# A nanobody against the helices of a HEPN domain

A glutamate sits among lysines and leucines on a helical face of a bacterial HEPN domain-containing protein, a negative charge on a largely positive surface. That face was the target for a ranked series of nanobody variants. All structures and outcomes here were predicted computationally, and none was checked by experiment.

Target sequence: MKSHIEYWKKSAQKNWKTSLDLFKTKHYDACLFFCHLTIEKLLKGLVVQETKTPAPHTHDLIKLAHLARIDLSSEQAEQFNEISTFNIVGRYQDEKNAFHKKITKPYCEKWLKTSEKLYLWLKKEYQNQ

Starting nanobody: EVQLVESGGGVVQPGGSLRLSCAASGFTSEVVMDYWYRQAAGIERELIASISVVGLTNYVDSVKGRFTISRDNSENTMYLQMNSLRAEDTGLYYCASERYYDDGDEETVEDYWGQGTLVTVSS

Predicted starting complex, target first:
């Protein structure tokens, strides 16, 4: 199980680097997609650490936090809900179009900054369990 | 040998300013995130400021508006400008660097730490 935990954690860290690279190259929608993927993978590693079982196949960040026994503030739950909108894989084309239209540099920068705070917080949680 | 070295700590009166430096040497890896942490006596080390490779910054509320993190890529050096210092800012200040490494066979991200520089704010 420790190798599974390390896999999720390292995979998330690589995706965090990817999100920063995509921001630098002005691919803001892709940047935010990788923000979601980073947080999801960190939570999956924490679920494995808590449960001693493989991570579930869900993309639901609040569910993953619950399974990892991580308490969310109301602010953190709202942040997870917005970050969940960045995962556009499997969505209908009109939903993807609406998402792409709202993505500006300031919007991406705000959520990249928020994702950074969550990234750092969740990394610390690996040491608290 | 890779190394992070903090400097610029010292004794200062309340309301004063200090500028901390974190010099990186020996790294072939690229920065993902750079950090300042502080540790007061008897308390866990606290992240207080971060800067990403793209220049985005985050601060804890207790230092917002007083401290500024910055990075000079040409000097491989990160800074923390600390203004309006308070007694509660006293502690050991550490830099840390999250770095990406790709040697052609494996990709990894690793965290590196400095040894700390002491800041004392007292009247």

Each design was built on the best one so far, called the template. Numbering runs sequentially along each chain, without an antibody scheme, and all mutations belong to the binder.

## CDR1 and CDR2 around target E116 and K17

Relative to the starting template, S50D made the nanobody a far poorer predicted binder. In CDR2, S50 had hydrogen-bonded to that glutamate, target E116, and the aspartate variant could not be placed with confidence. Replacing a hydrogen bond donor with a second negative charge probably caused repulsion.

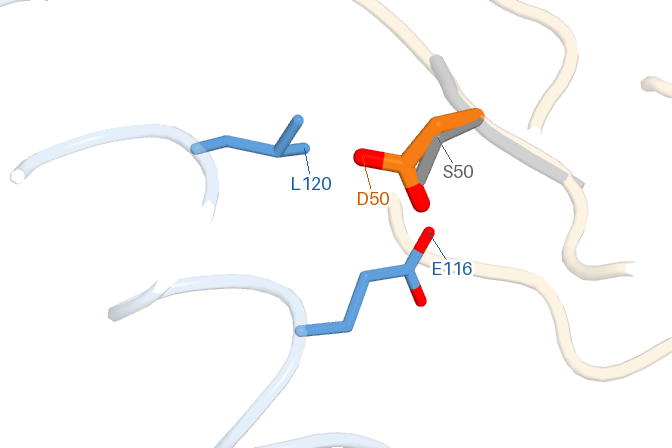
S50D overlaid on the earlier pose near target E116 and L120, with the old side chain gray, the new one orange and target residues blue. Here and below, any dashes link polar atoms that lie close in one sampled model; only those that persist from model to model count as bonds in the text.

In the model, V32I appeared to leave the nanobody better at binding, and it became the template. This CDR1 residue lay against target K17 before and after, but the pose shifted. Binder S50 lost its bond to target E116, binder N58 stopped packing against target K113, and binder K64 moved away from the like-charged target K17. Less repulsion or a snugger fit may have outweighed the losses.

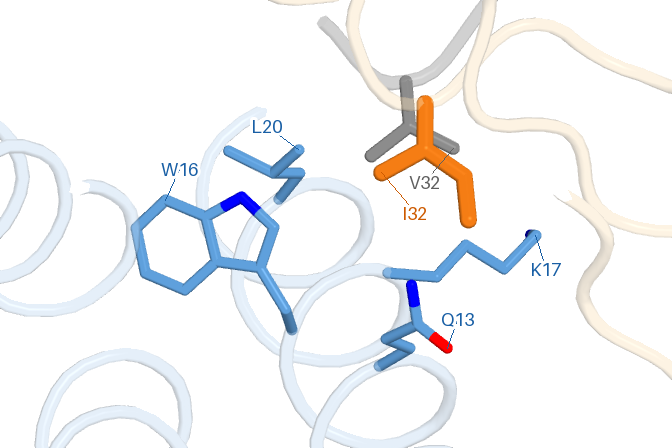
V32I beside target Q13, W16, K17 and L20.

According to the prediction, the S50Y variant bound far worse than the template. The serine had only grazed target E116 and L120, yet tyrosine left no reliable pose. There was probably too little room for an aromatic ring.

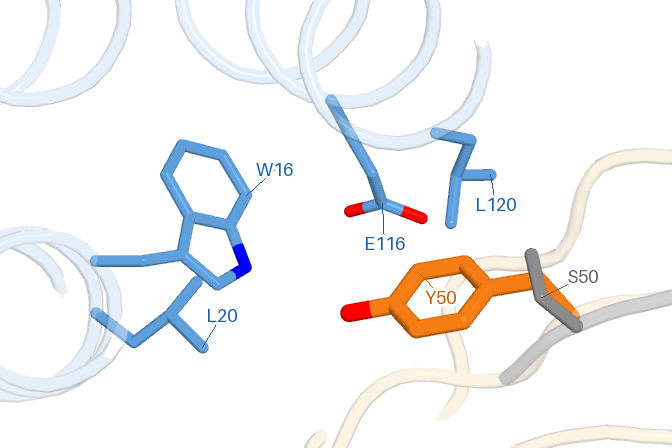
S50Y overlaid on the earlier pose, with target W16, L20, E116 and L120.

S52G was predicted to be severely detrimental to binding. This CDR2 serine had sat at the fringe of target L20 and E116, and with glycine the binder's placement became uncertain. Such light contacts did not explain the loss, though glycine may have loosened the loop.

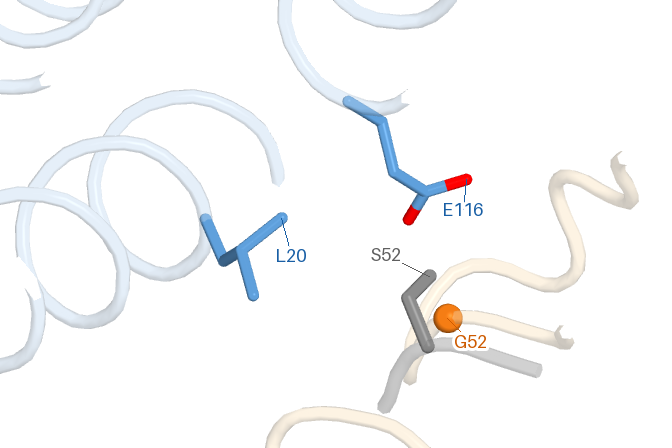
S52G near target L20 and E116.

M33G+T108E made the nanobody a better predicted binder than the template, and both mutations were carried forward. In CDR1, M33 had rested against target E116, while T108 in CDR3 had brushed target K14. Neither replacement held a steady contact, but the pose shifted: binder S50 regained its bond to target E116, and framework residues E44 and R45 reached target K124 through a salt bridge and a backbone hydrogen bond, respectively. Removing bulk may have let the binder settle, and added negative charge may have suited the lysines, but neither mutation was tested alone.

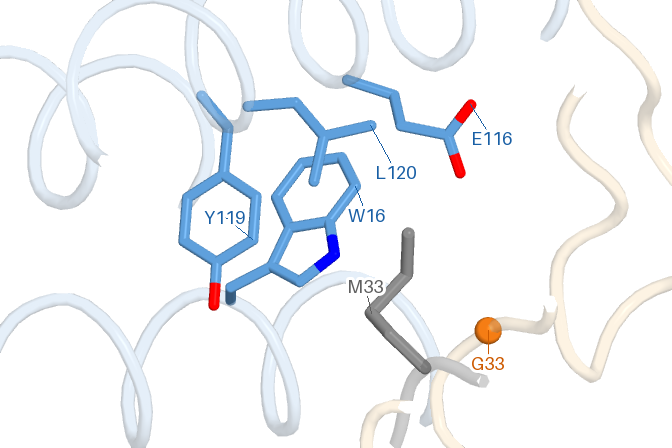
M33G with target W16, E116, Y119 and L120.

## Along target K113, K117 and the neighboring helix

N58H appeared to leave the modelled nanobody much worse at binding. In CDR2, N58 had hydrogen-bonded to both target E116 and the backbone of target K113. Histidine kept the backbone bond but merely lay against E116, and binder R45 and S50 lost their hydrogen bonds too. The ring apparently could not reproduce the geometry of the small amide.

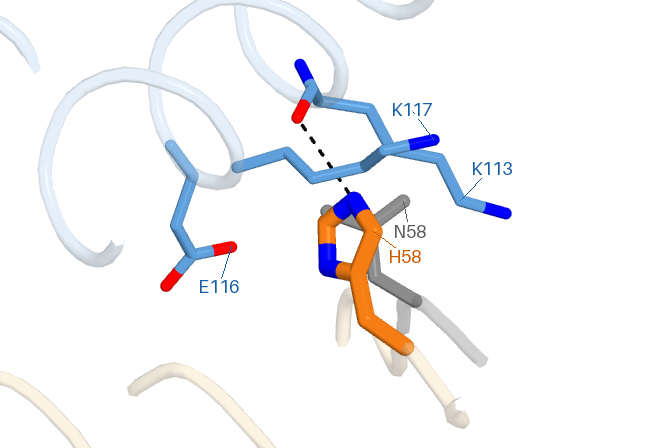
N58H beside target K113, E116 and K117.

The I32V variant was predicted to bind about as well as the template, which kept its isoleucine. The shorter valine traded packing against target K17 for glancing contacts with target W16, K17 and L20. Isoleucine's earlier advantage seemed to depend on the surrounding sequence and pose.

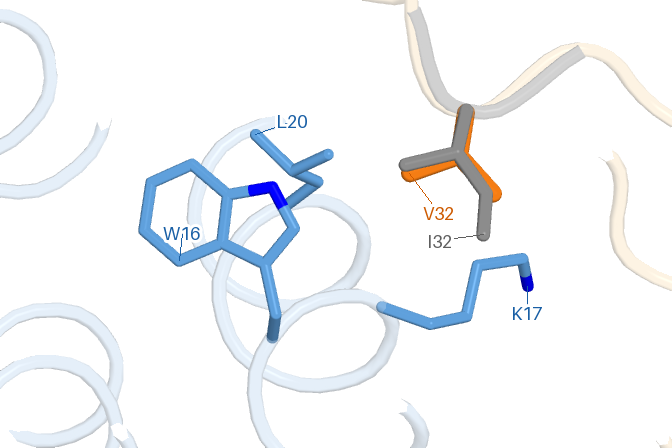
I32V beside target W16, K17 and L20.

Applied to the template, N58Y was predicted to be highly detrimental to binding. Tyrosine still leaned on target K117 but made neither of the asparagine's hydrogen bonds, and binder R45 lost its bond to target K124. A larger surface seemed a poor substitute for well-placed polar atoms.

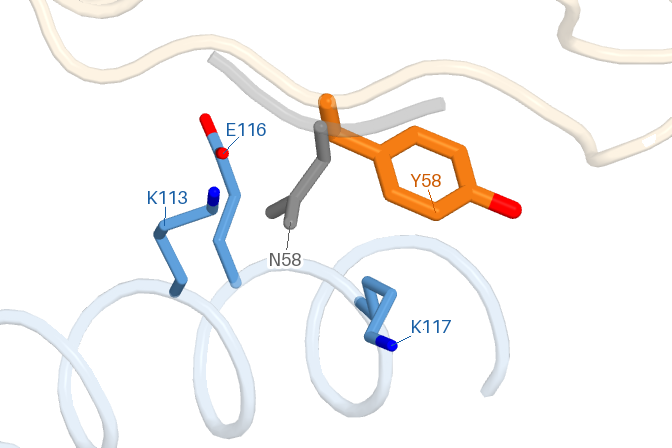
N58Y with target K113, E116 and K117.

Relative to the template, Y59A gave an equivalent predicted binder and was not kept. Tyrosine and alanine both just skimmed target K117, suggesting that this CDR2 ring contributed little to the interface despite being next to N58.

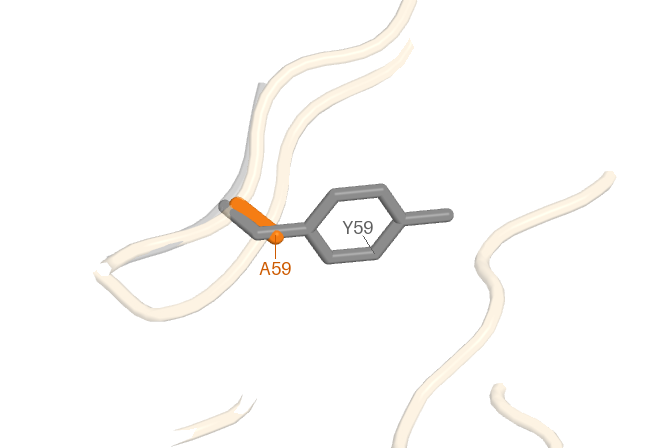
Y59A, with no target residue close enough to be drawn.

In the model, S52R+L56Y left the nanobody far worse at binding. Within CDR2, L56 had nestled against target E109, L112 and K113, while S52 lay near target L20 and E116. The variant had no dependable pose. Either larger side chain could have crowded the interface, and their effects could not be separated.

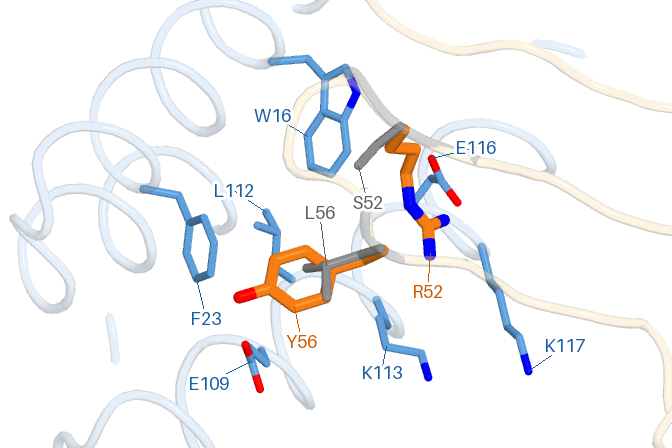
S52R+L56Y overlaid on the earlier pose, with target residues including F23, E109, L112, K113 and E116.

According to the prediction, the E30S+G33M variant bound worse than the template. Serine gave up the salt bridge from binder E30 to target K17, while methionine pressed against target W16 and E116. New contacts appeared, including hydrogen bonds from binder Y35 to target K123 and binder E98 to target Q13, but the framework links to target K124 and the bond from binder S50 disappeared. Those same links had arrived with G33, which hinted that a small residue favored them, although the lost salt bridge could also explain the decline.

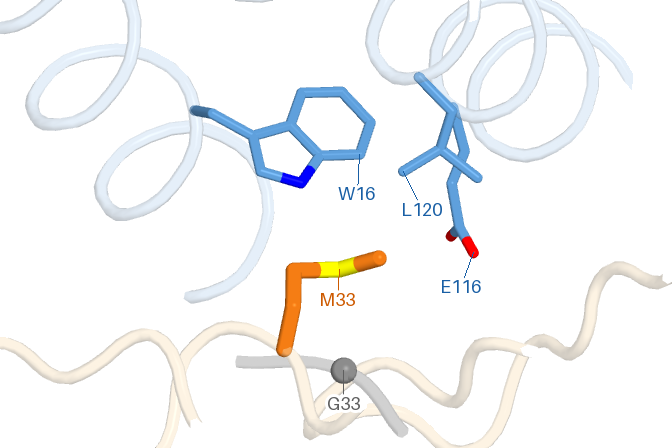
G33M with target W16, E116 and L120.

## CDR3 and CDR2 across the lysine-rich face

N58R+Y100M was predicted to harm binding greatly. It removed both the hydrogen-bonding amide of binder N58 and the CDR3 ring that had lain against target K17, and no trustworthy pose emerged. Arginine may have been repelled by target K113 and K117, but either mutation could have been responsible.

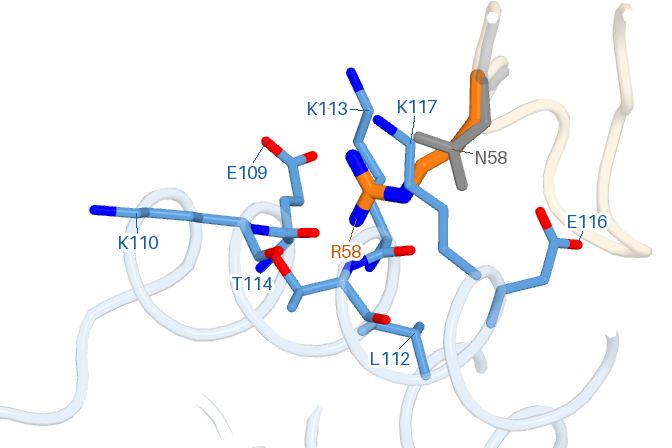
N58R overlaid on the earlier pose, with target residues including K113, E116 and K117.

E107Q made a predicted binder on a par with the template, so the glutamate stayed. This CDR3 residue had packed against target K14, and glutamine met the same lysine through a backbone hydrogen bond. The negative charge appeared dispensable here, even beside a lysine.

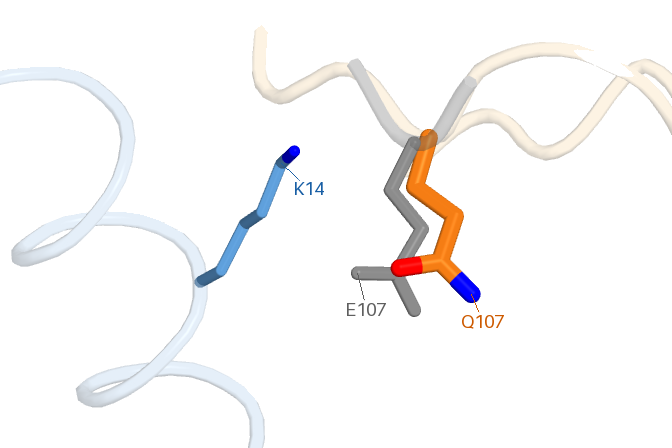
E107Q beside target K14.

N58G appeared to leave the nanobody far worse at binding in the model. Glycine had no side chain to reach target E116 or lie along target K113 and K117, and the complex became uncertain. Since shrinking this residue hurt just as enlarging it had, crowding alone was unlikely to explain the preference for asparagine.

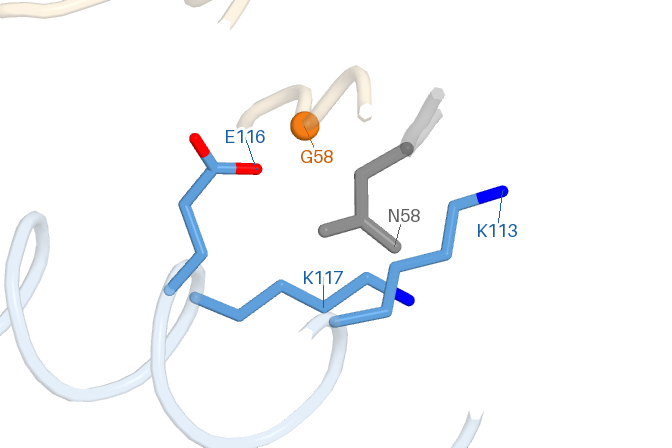
N58G with target K113, E116 and K117.

The E98Y variant was predicted to bind much worse than the template. In CDR3, E98 had formed a salt bridge with target K123 while packing against and hydrogen-bonding to target Y119. With tyrosine, the binder found no convincing placement, plausibly because a bulky neutral ring could not serve both partners as the carboxylate had.

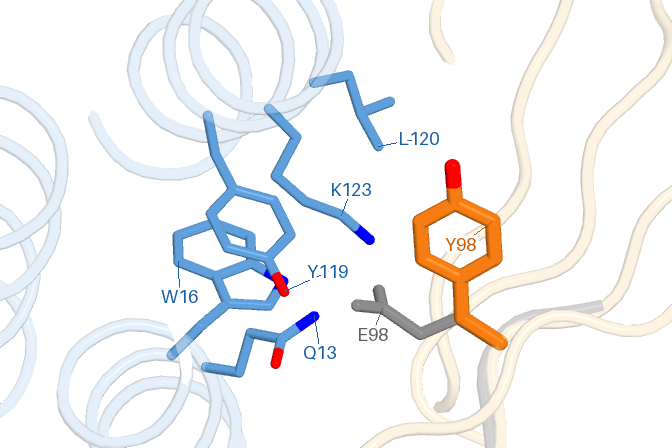
E98Y overlaid on the earlier pose, with target Q13, W16, Y119 and K123.

## CDR2 from target E116 to L20 and K24

Applied to this template, S50D was predicted to be strongly detrimental to binding, as it had been in the starting design. The serine's hydrogen bond to target E116 again gave way to an uncertain pose, consistent with repulsion between neighboring carboxylates in both backgrounds.

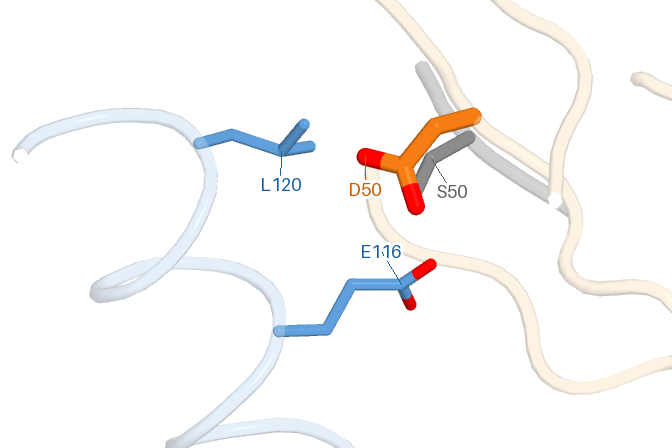
S50D near target E116 and L120.

Relative to the template, V53S made the nanobody a better predicted binder, and it was kept. Valine in CDR2 had packed against target L20 and K24, whereas serine touched them only lightly. The contacts did not explain the gain, though a small polar residue may have sat more comfortably beside the lysine.

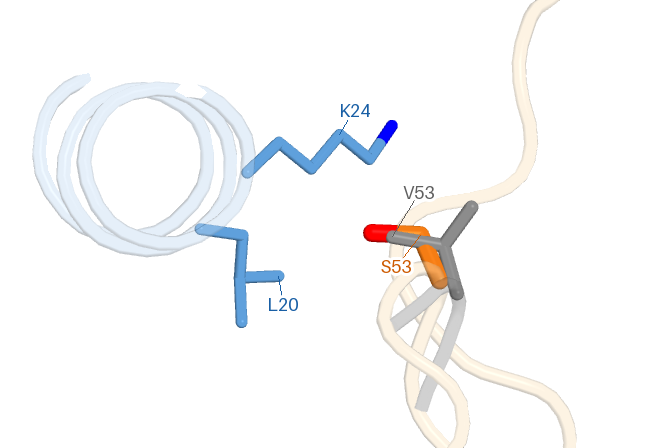
V53S beside target L20 and K24.

## The whole interface

The best design carried V32I+M33G+V53S+T108E. It was predicted to bind far better than the start, with a confidently modelled interface.

Final nanobody: EVQLVESGGGVVQPGGSLRLSCAASGFTSEVIGDYWYRQAAGIERELIASISSVGLTNYVDSVKGRFTISRDNSENTMYLQMNSLRAEDTGLYYCASERYYDDGDEEEVEDYWGQGTLVTVSS

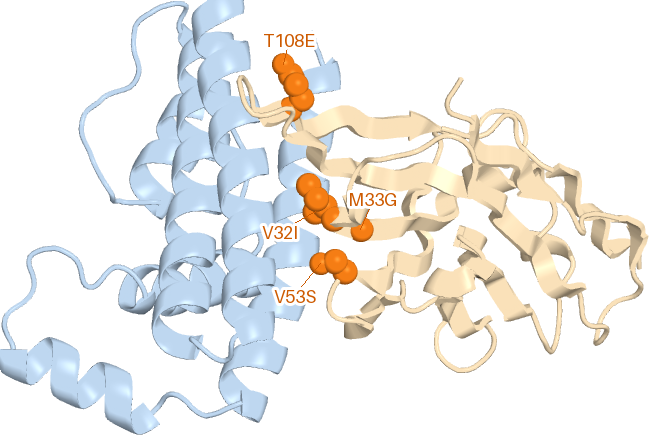
The final complex, with the target pale blue, the binder pale orange and side chains that differ from the start as orange spheres.

The predictions favored compact, neutral hydrogen bond donors facing target E116: serine at binder position 50 and asparagine at 58, where the amide also reached the backbone of target K113. They also favored glutamate at binder position 98, paired with target Y119 and K123. Binder E30, E44 and D111 formed further salt bridges to target lysines, while binder Y35, L47, V54, L56 and Y100 supplied packing, although none of these was tested alone.

Around those contacts, the model preferred serine at binder positions 52 and 53, and glycine at 33 together with glutamate at 108. Isoleucine at 32 matched or beat valine, and positions 59 and 107 tolerated the mutations tried. The changes to avoid, by these predictions, were an acid or a large ring at 50, glycine at 52, tyrosine at 98, and giving up the asparagine at 58.